# Designing a minibinder for a Veillonellaceae KOW domain-containing protein

Target, the KOW domain-containing protein from Veillonellaceae: MDTVRIPVGMTVLSLAGKDKGRVYAVIGTAQGPYVYVADGRKYPKSDCKKKNCRHLRPLGPSANPDACRDDLHIRELVKKGQRNMTGEG

Starting binder: SLKKALKKFKELRKKISKFMPPSKELEKLFKELEEMIEKGKVSKKKVKRIANKLIKIYREYEKSGASPQGMAYFYWFIYNIKEFYKKTFQ

Folding the sequences together gives this model.
């Protein structure tokens, strides 16, 4: 079964590479299975990363693409995603 | 368990429908999957075919700019059907 792109506004966990364990928001789509991701801090919207969705785990089904308008809202979305990981007893 | 899987698919279908009205094709695929699981006679070929058709429809909605919230629940549905396939047939 084919890979689909994770939609804009979802939070994701990096599963591989130097950034394994980092949480991002998906802020754009790229060609094929790739998306653009940012955390609003080390990787702000203006200096985002391009990642293959096969190396990302979505952290929940909700998305808020308006929250990805700027680094402040991106940081809040990422913070929410991080809580969802750590709030599991 | 088949009961847990069925409950999850039904919940996600309702969420998808809340944010974007499903096409007749999409409704038919959801119904086919749910009925198969309800009967407890799950076909590897049919689940794979349904998943592939859902992926095709997802890509169509991607192009048309469907509701981001609806797309997120639809993505999660596809994620879960792939996990269901792995657990049931591998």
């Amino acid at each position: 079964m084919d890979t689909v792109r994770i939609p804009v506004g979802m939070t994701v966990l990096s599963l591989a590479g130097k950034d394994k364990g980092r949480v991002y928001a998906v802020i754009g789509t790229a060609q094929g299975p790739y998306v653009y991701v940012a955390d609003g801090r080390k990787y702000p919207k203006s200096d985002c990363k391009k990642k293959n969705c096969r190396h990302l785990r979505p952290l929940g089904p909700s998305a808020n693409p308006d929250a990805c308008r700027d680094d402040l809202h991106i940081r809040e979305l990422v913070k929410k995603g991080q809580r969802n990981m750590t709030g599991e007893g | 368990s088949l009961k847990k899987a069925l409950k999850k698919f039904k919940e996600l279908r309702k969420k998808i429908s809340k944010f974007m009205p499903p096409s007749k094709e999409l409704e038919k695929l959801f119904k086919e999957l749910e009925e198969m699981i309800e009967k407890g006679k799950v076909s590897k070929k049919k689940v794979k075919r349904i998943a592939n058709k859902l992926i095709k429809i997802y890509r169509e909605y991607e192009k048309s700019g469907a509701s981001p919230q609806g797309m997120a629940y639809f993505y999660w549905f596809i994620y879960n059907i792939k996990e269901f396939y792995k657990k049931t047939f591998q």

Every structure and binding effect here is computed, so treat each as a plausible estimate rather than a measurement.

## The target-facing side of helix 4

The first design combines Y75F and I81V in binder helix 4, and predicted binding is stronger. F75 keeps the tyrosine's contacts with target V4, I6, P7, M10 and P58, a nonpolar patch suited to an aromatic ring, but loses R5. Position 81 has no lasting target contact before or after. Neither replacement can be credited alone, and both enter the parent, the design on which the next ones are built.

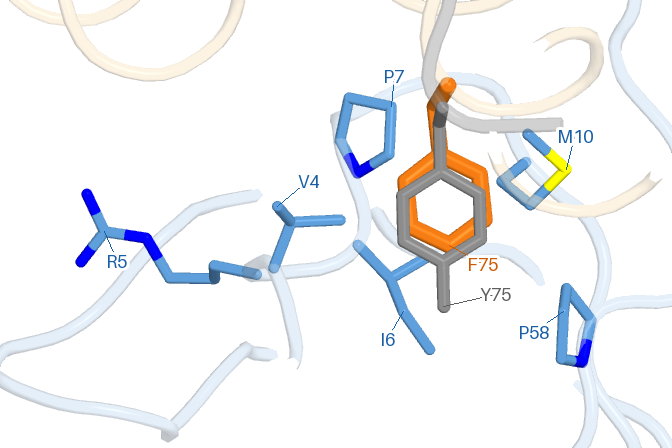
Y75F beside target V4, R5, I6, P7, M10 and P58, with the old side chain gray, the new one orange and target residues blue. These views use one predicted model apiece and draw its polar contacts as dashes; a bond that most other predictions lack is treated as absent in the text.

Adding A72G and W76M is computed to be favorable, and both carry forward. Position 72 only grazes the target as either alanine or glycine. M76 keeps the tryptophan's contacts with target M10, P58 and G60 while giving up L59 and P61, and binder F75 now reaches target R5. Smaller residues may let the helix settle more comfortably, though their separate effects are unknown.

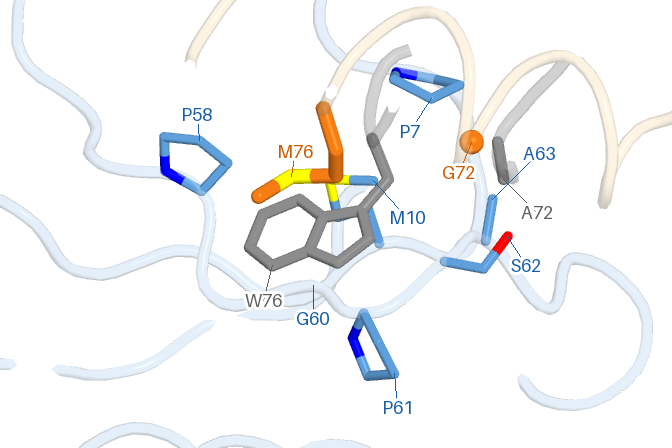
W76M and A72G near target P7, M10, P58, G60, P61, S62 and A63.

With G72Y, predicted binding is weaker, so glycine stays. The tyrosine lies against target M10, P61, S62 and A63 and hydrogen bonds to the backbone of P61 and S62. Meanwhile binder Y73 loses target P61 and binder M76 loses target M10. The ring probably makes its contacts at its neighbors' expense.

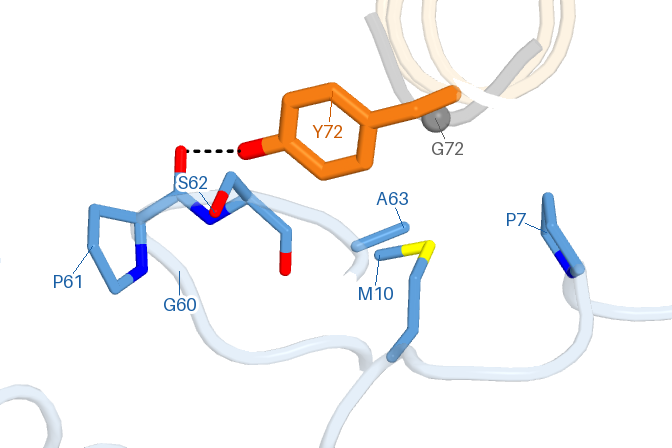
G72Y with target P7, M10, G60, P61, S62 and A63.

## Around the target's N-terminal segment and P58

Pairing Y58G with Y79M is computed to be strongly unfavorable, and the parent is kept. Binder Y58, on helix 3, rests against target V4 and hydrogen bonds to the R5 backbone, while binder Y79 covers target P58. Without them, the binder cannot be placed reliably. Losing either ring could matter, and glycine may also destabilize the helix.

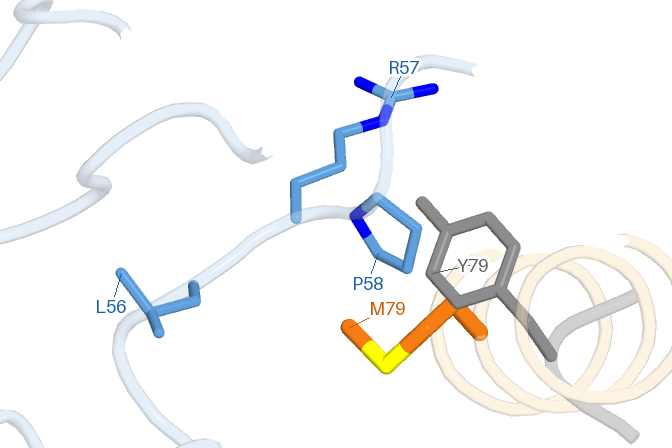
Y79M near target L56, R57 and P58.

F75K makes predicted binding much weaker and is dropped. The parent's phenylalanine sits among target V4, R5, I6, P7, M10 and P58, whereas the lysine design has no dependable binding geometry. A flexible, positively charged side chain is presumably a poor match for a largely hydrophobic patch bordered by an arginine.

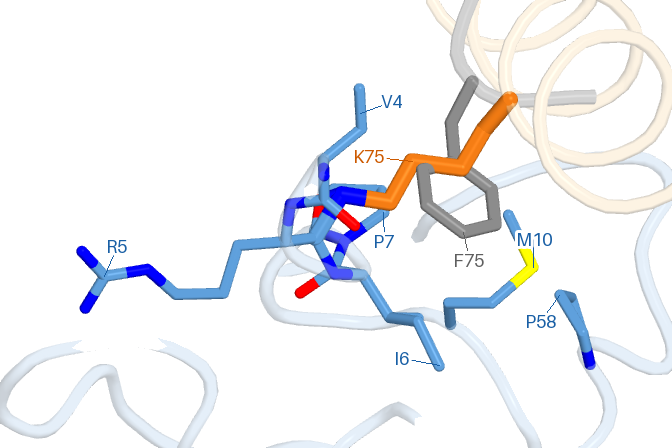
F75K with target V4, R5, I6, P7, M10 and P58.

The K82A replacement in helix 4 is computed to be unfavorable, so lysine remains. Alanine still touches target M1 but cannot make the lysine's hydrogen bond to the D2 backbone. Binder A51 and Y85 also lose M1, and binder R59 loses its salt bridge to D2. Despite some new contacts, the hold on the target's N-terminus appears to loosen.

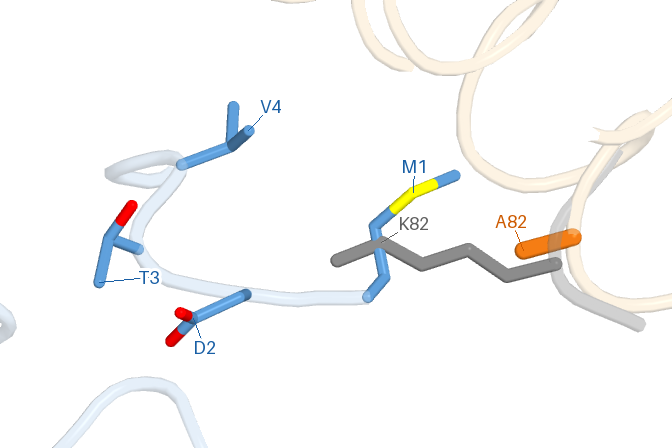
K82A beside target M1, D2, T3 and V4.

Predicted binding is far weaker with Y58A and F75Q, and neither is retained. In the parent, both rings contact target V4 and R5, with F75 extending across to P58. Alanine is too short and glutamine probably too polar to cover that surface, and the modelled complex becomes too uncertain to read contacts from.

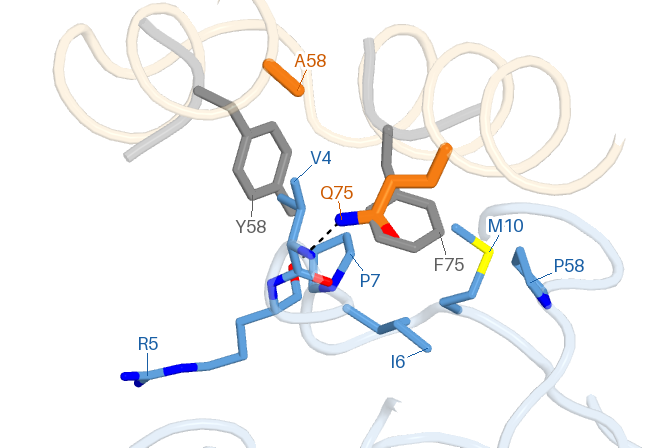
F75Q and Y58A with target V4, R5, I6, P7, M10 and P58.

## The S62 loop and neighboring surfaces

Q69S with Y79F is computed to be unfavorable, leaving the parent unchanged. Binder Q69 uses its own backbone to hydrogen bond with target S62. S69 instead bonds to the backbone of S62 and A63 and touches A63, while binder P68 loses target P65. F79 still covers target P58. The shift along the loop or the missing hydroxyl could be responsible, but the contacts do not settle it.

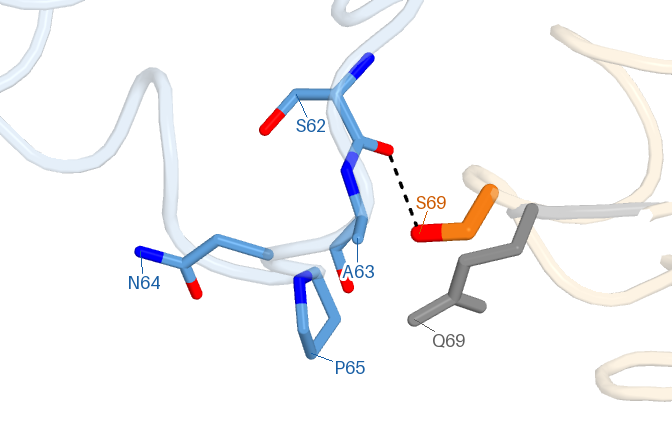
Q69S along target S62, A63, N64 and P65.

F75Y gives stronger predicted binding and joins the parent. The restored tyrosine keeps target V4, R5, I6, P7 and P58 but lets go of M10, and binder Y73 loses target P61. On helix 3, binder I55 gains target M1 and D2, and binder R59 gains packing against D2. No hydrogen bond appears for the hydroxyl, so the benefit may come from a subtle repositioning. This also cautions against crediting phenylalanine for the first design's gain, although the surrounding residues have since changed.

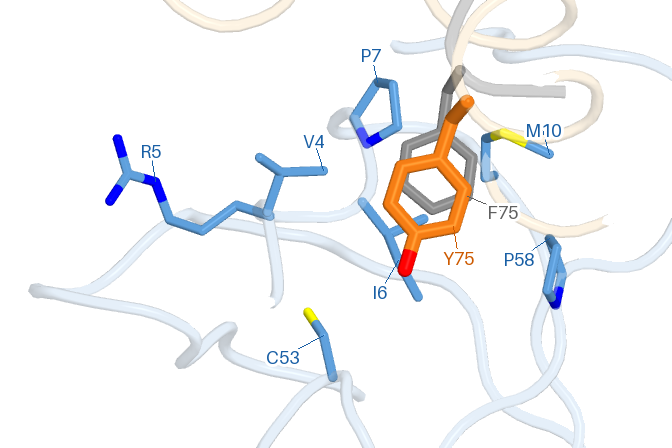
F75Y among target V4, R5, I6, P7, M10, C53 and P58.

Combining R59N and Q69L is computed to be strongly unfavorable, and both are discarded. Binder R59 lies along target D2 and V4 and forms a salt bridge with D2, whereas the short, neutral asparagine only hydrogen bonds to the T3 backbone. L69 touches target P61, S62 and A63, but the backbone hydrogen bonds from binder positions 69 and 73 to S62 disappear. Either set of lost polar contacts could contribute.

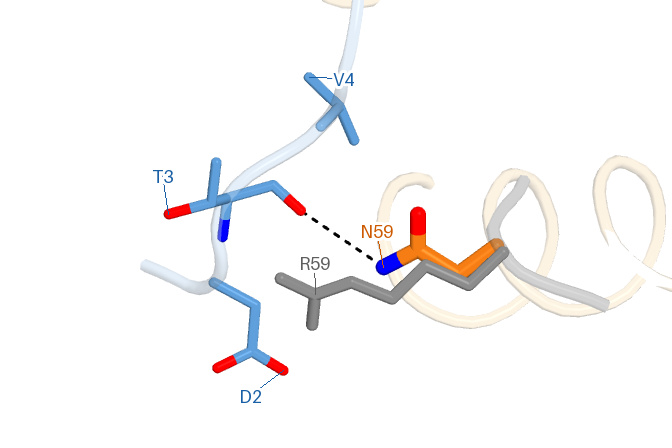
R59N beside target D2, T3 and V4.

P68Y leaves predicted binding about the same, so the parent keeps proline. The tyrosine extends this helix 4 position's reach from target P65 alone to S62, A63 and N64 as well. However, binder Q69 and Y73 lose their backbone hydrogen bonds to S62, so gains and losses may simply cancel.

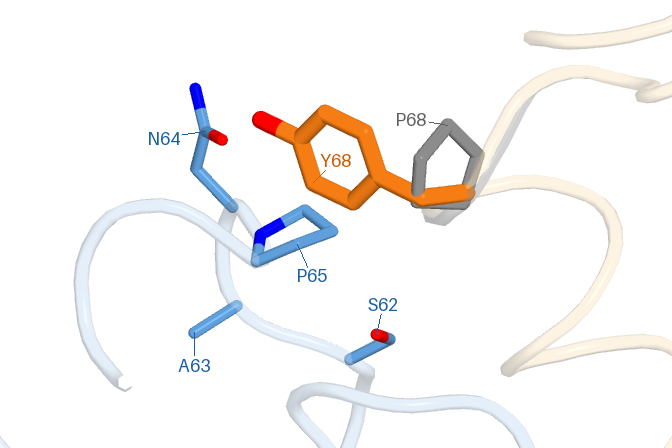
P68Y against target S62, A63, N64 and P65.

## Helix 1 and the aromatic residues of helix 4

K15R is computed to be essentially neutral and is not carried forward. Neither side chain at this position in binder helix 1 keeps any contact with the target, and the positive charge is preserved, so little change is expected.

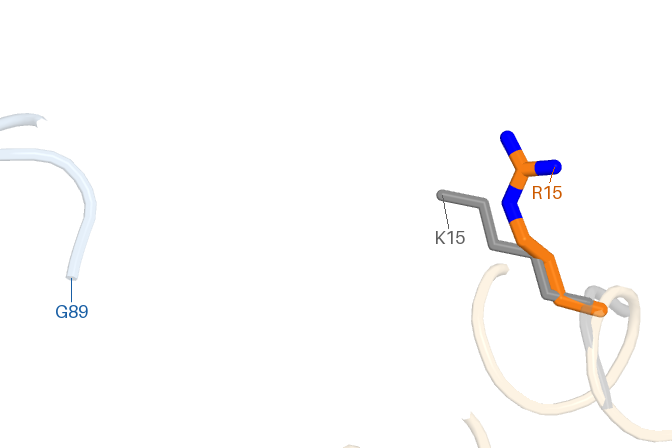
K15R with target G89.

Y73K plus Y79E makes predicted binding much weaker, and the parent keeps both tyrosines. Binder Y73 rests against target S62 and hydrogen bonds to it through its own backbone, while K73 merely brushes target P61. Binder Y79 covers target R57 and P58, but E79 makes no persistent contact, even with that arginine nearby. Charged side chains seem unable to replace the broad surfaces of these rings, though the cost cannot be divided between them.

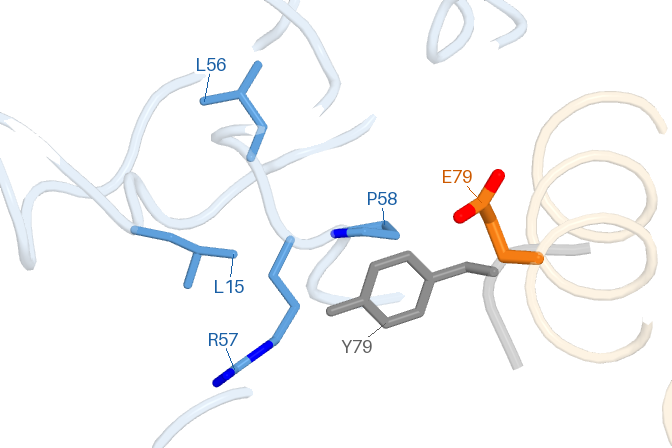
Y79E near target L15, L56, R57 and P58.

## Helix 3 along the target's N-terminal segment

E62P is computed to be unfavorable, so glutamate stays. Binder E62 forms a salt bridge with target R5, while proline has no lasting target contact. Proline also lacks the backbone NH used in helical hydrogen bonding, so local distortion may add to the cost of losing the charge pair.

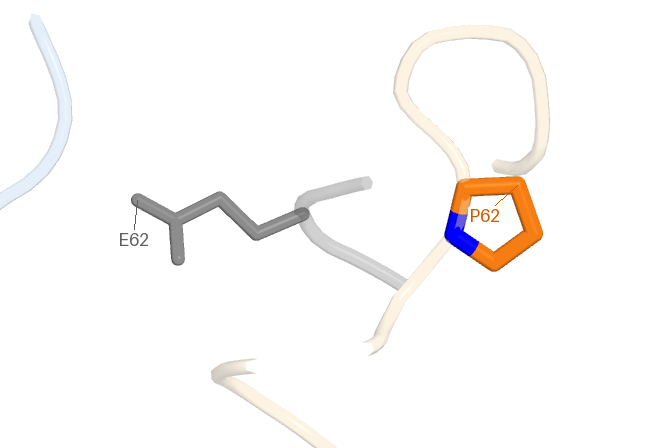
E62P, with the old binder laid onto the new pose and no target residue close enough to be drawn.

For Y58I with R59M, predicted binding is far weaker, and the parent stands. Both new side chains still touch target V4. Isoleucine, however, cannot reproduce the tyrosine's hydrogen bond to the target R5 backbone, and methionine cannot form the arginine's salt bridge to target D2. Hydrophobic contact alone appears insufficient here.

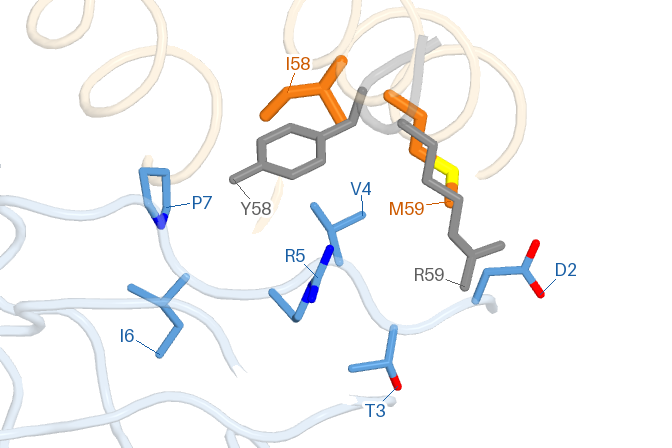
R59M and Y58I along target D2, T3, V4, R5, I6 and P7.

The Y58V and Y73Q pair is computed to be highly unfavorable and is set aside. V58 retains target V4 but loses the bond to the R5 backbone, and binder R59 stops packing against target D2 and V4. Q73 trades target S62 for contact with P61 and a hydrogen bond to its backbone, which apparently does not compensate.

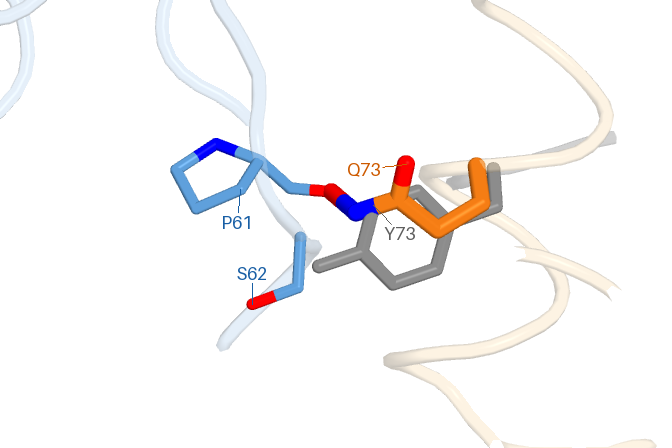
Y73Q beside target P61 and S62.

Y58L together with Y73F also gives much weaker predicted binding, and neither is kept. Leucine touches target V4 without bonding to R5, and F73 shifts from target S62 to P61. The repeated losses point to the reach and hydrogen bonding of binder Y58, but that remains an inference because it is never replaced on its own.

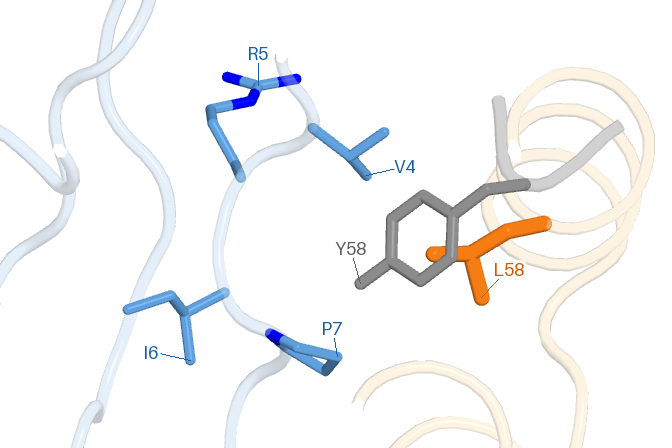
Y58L with target V4, R5, I6 and P7.

## The whole interface

The best design overall is the parent produced by F75Y. It differs from the start by A72G, W76M and I81V, with position 75 back at tyrosine. Its predicted binding is much stronger than the starting binder's, and its interface is modelled with confidence.

Final binder: SLKKALKKFKELRKKISKFMPPSKELEKLFKELEEMIEKGKVSKKKVKRIANKLIKIYREYEKSGASPQGMGYFYMFIYNVKEFYKKTFQ

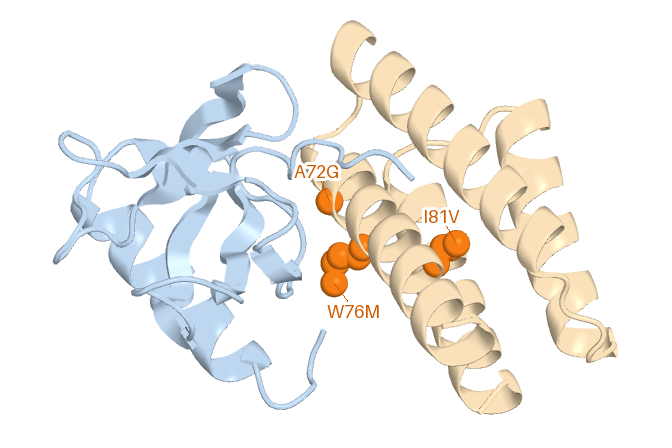
The final complex, with the target pale blue, the binder pale orange and side chains that differ from the start as orange spheres.

The predictions favor a binder that uses helices 3 and 4 to cover the target's N-terminal segment and its stretch from R57 to P65. At the center, binder position 75 needs an aromatic ring over target V4, I6, P7 and P58, with tyrosine preferred in the final context. Beside it, the favored combination is glycine at 72 and the flexible, hydrophobic methionine at 76, which contacts target M10 and P58.

Along the target's N-terminal segment, the predictions favor side chains that make polar contacts: binder Y58 to the R5 backbone, R59 to D2, E62 to R5 and K82 to the D2 backbone. Binder A51, I55 and Y85 add packing around target M1. On the other side, binder Y79 covers target R57 and P58, binder Q69 and Y73 bond to target S62 through their backbones, and binder P68 meets target P65. The evidence for positions 58, 59, 69, 73 and 79 comes only from paired replacements, so their individual importance is less certain.

The replacements to avoid are lysine at 75, a bulky ring at 72, alanine at 82, proline at 62, and pairs that strip out the interface's aromatic rings or the R59 salt bridge. Extra contacts alone do not ensure stronger predicted binding, especially when they displace those of neighboring residues.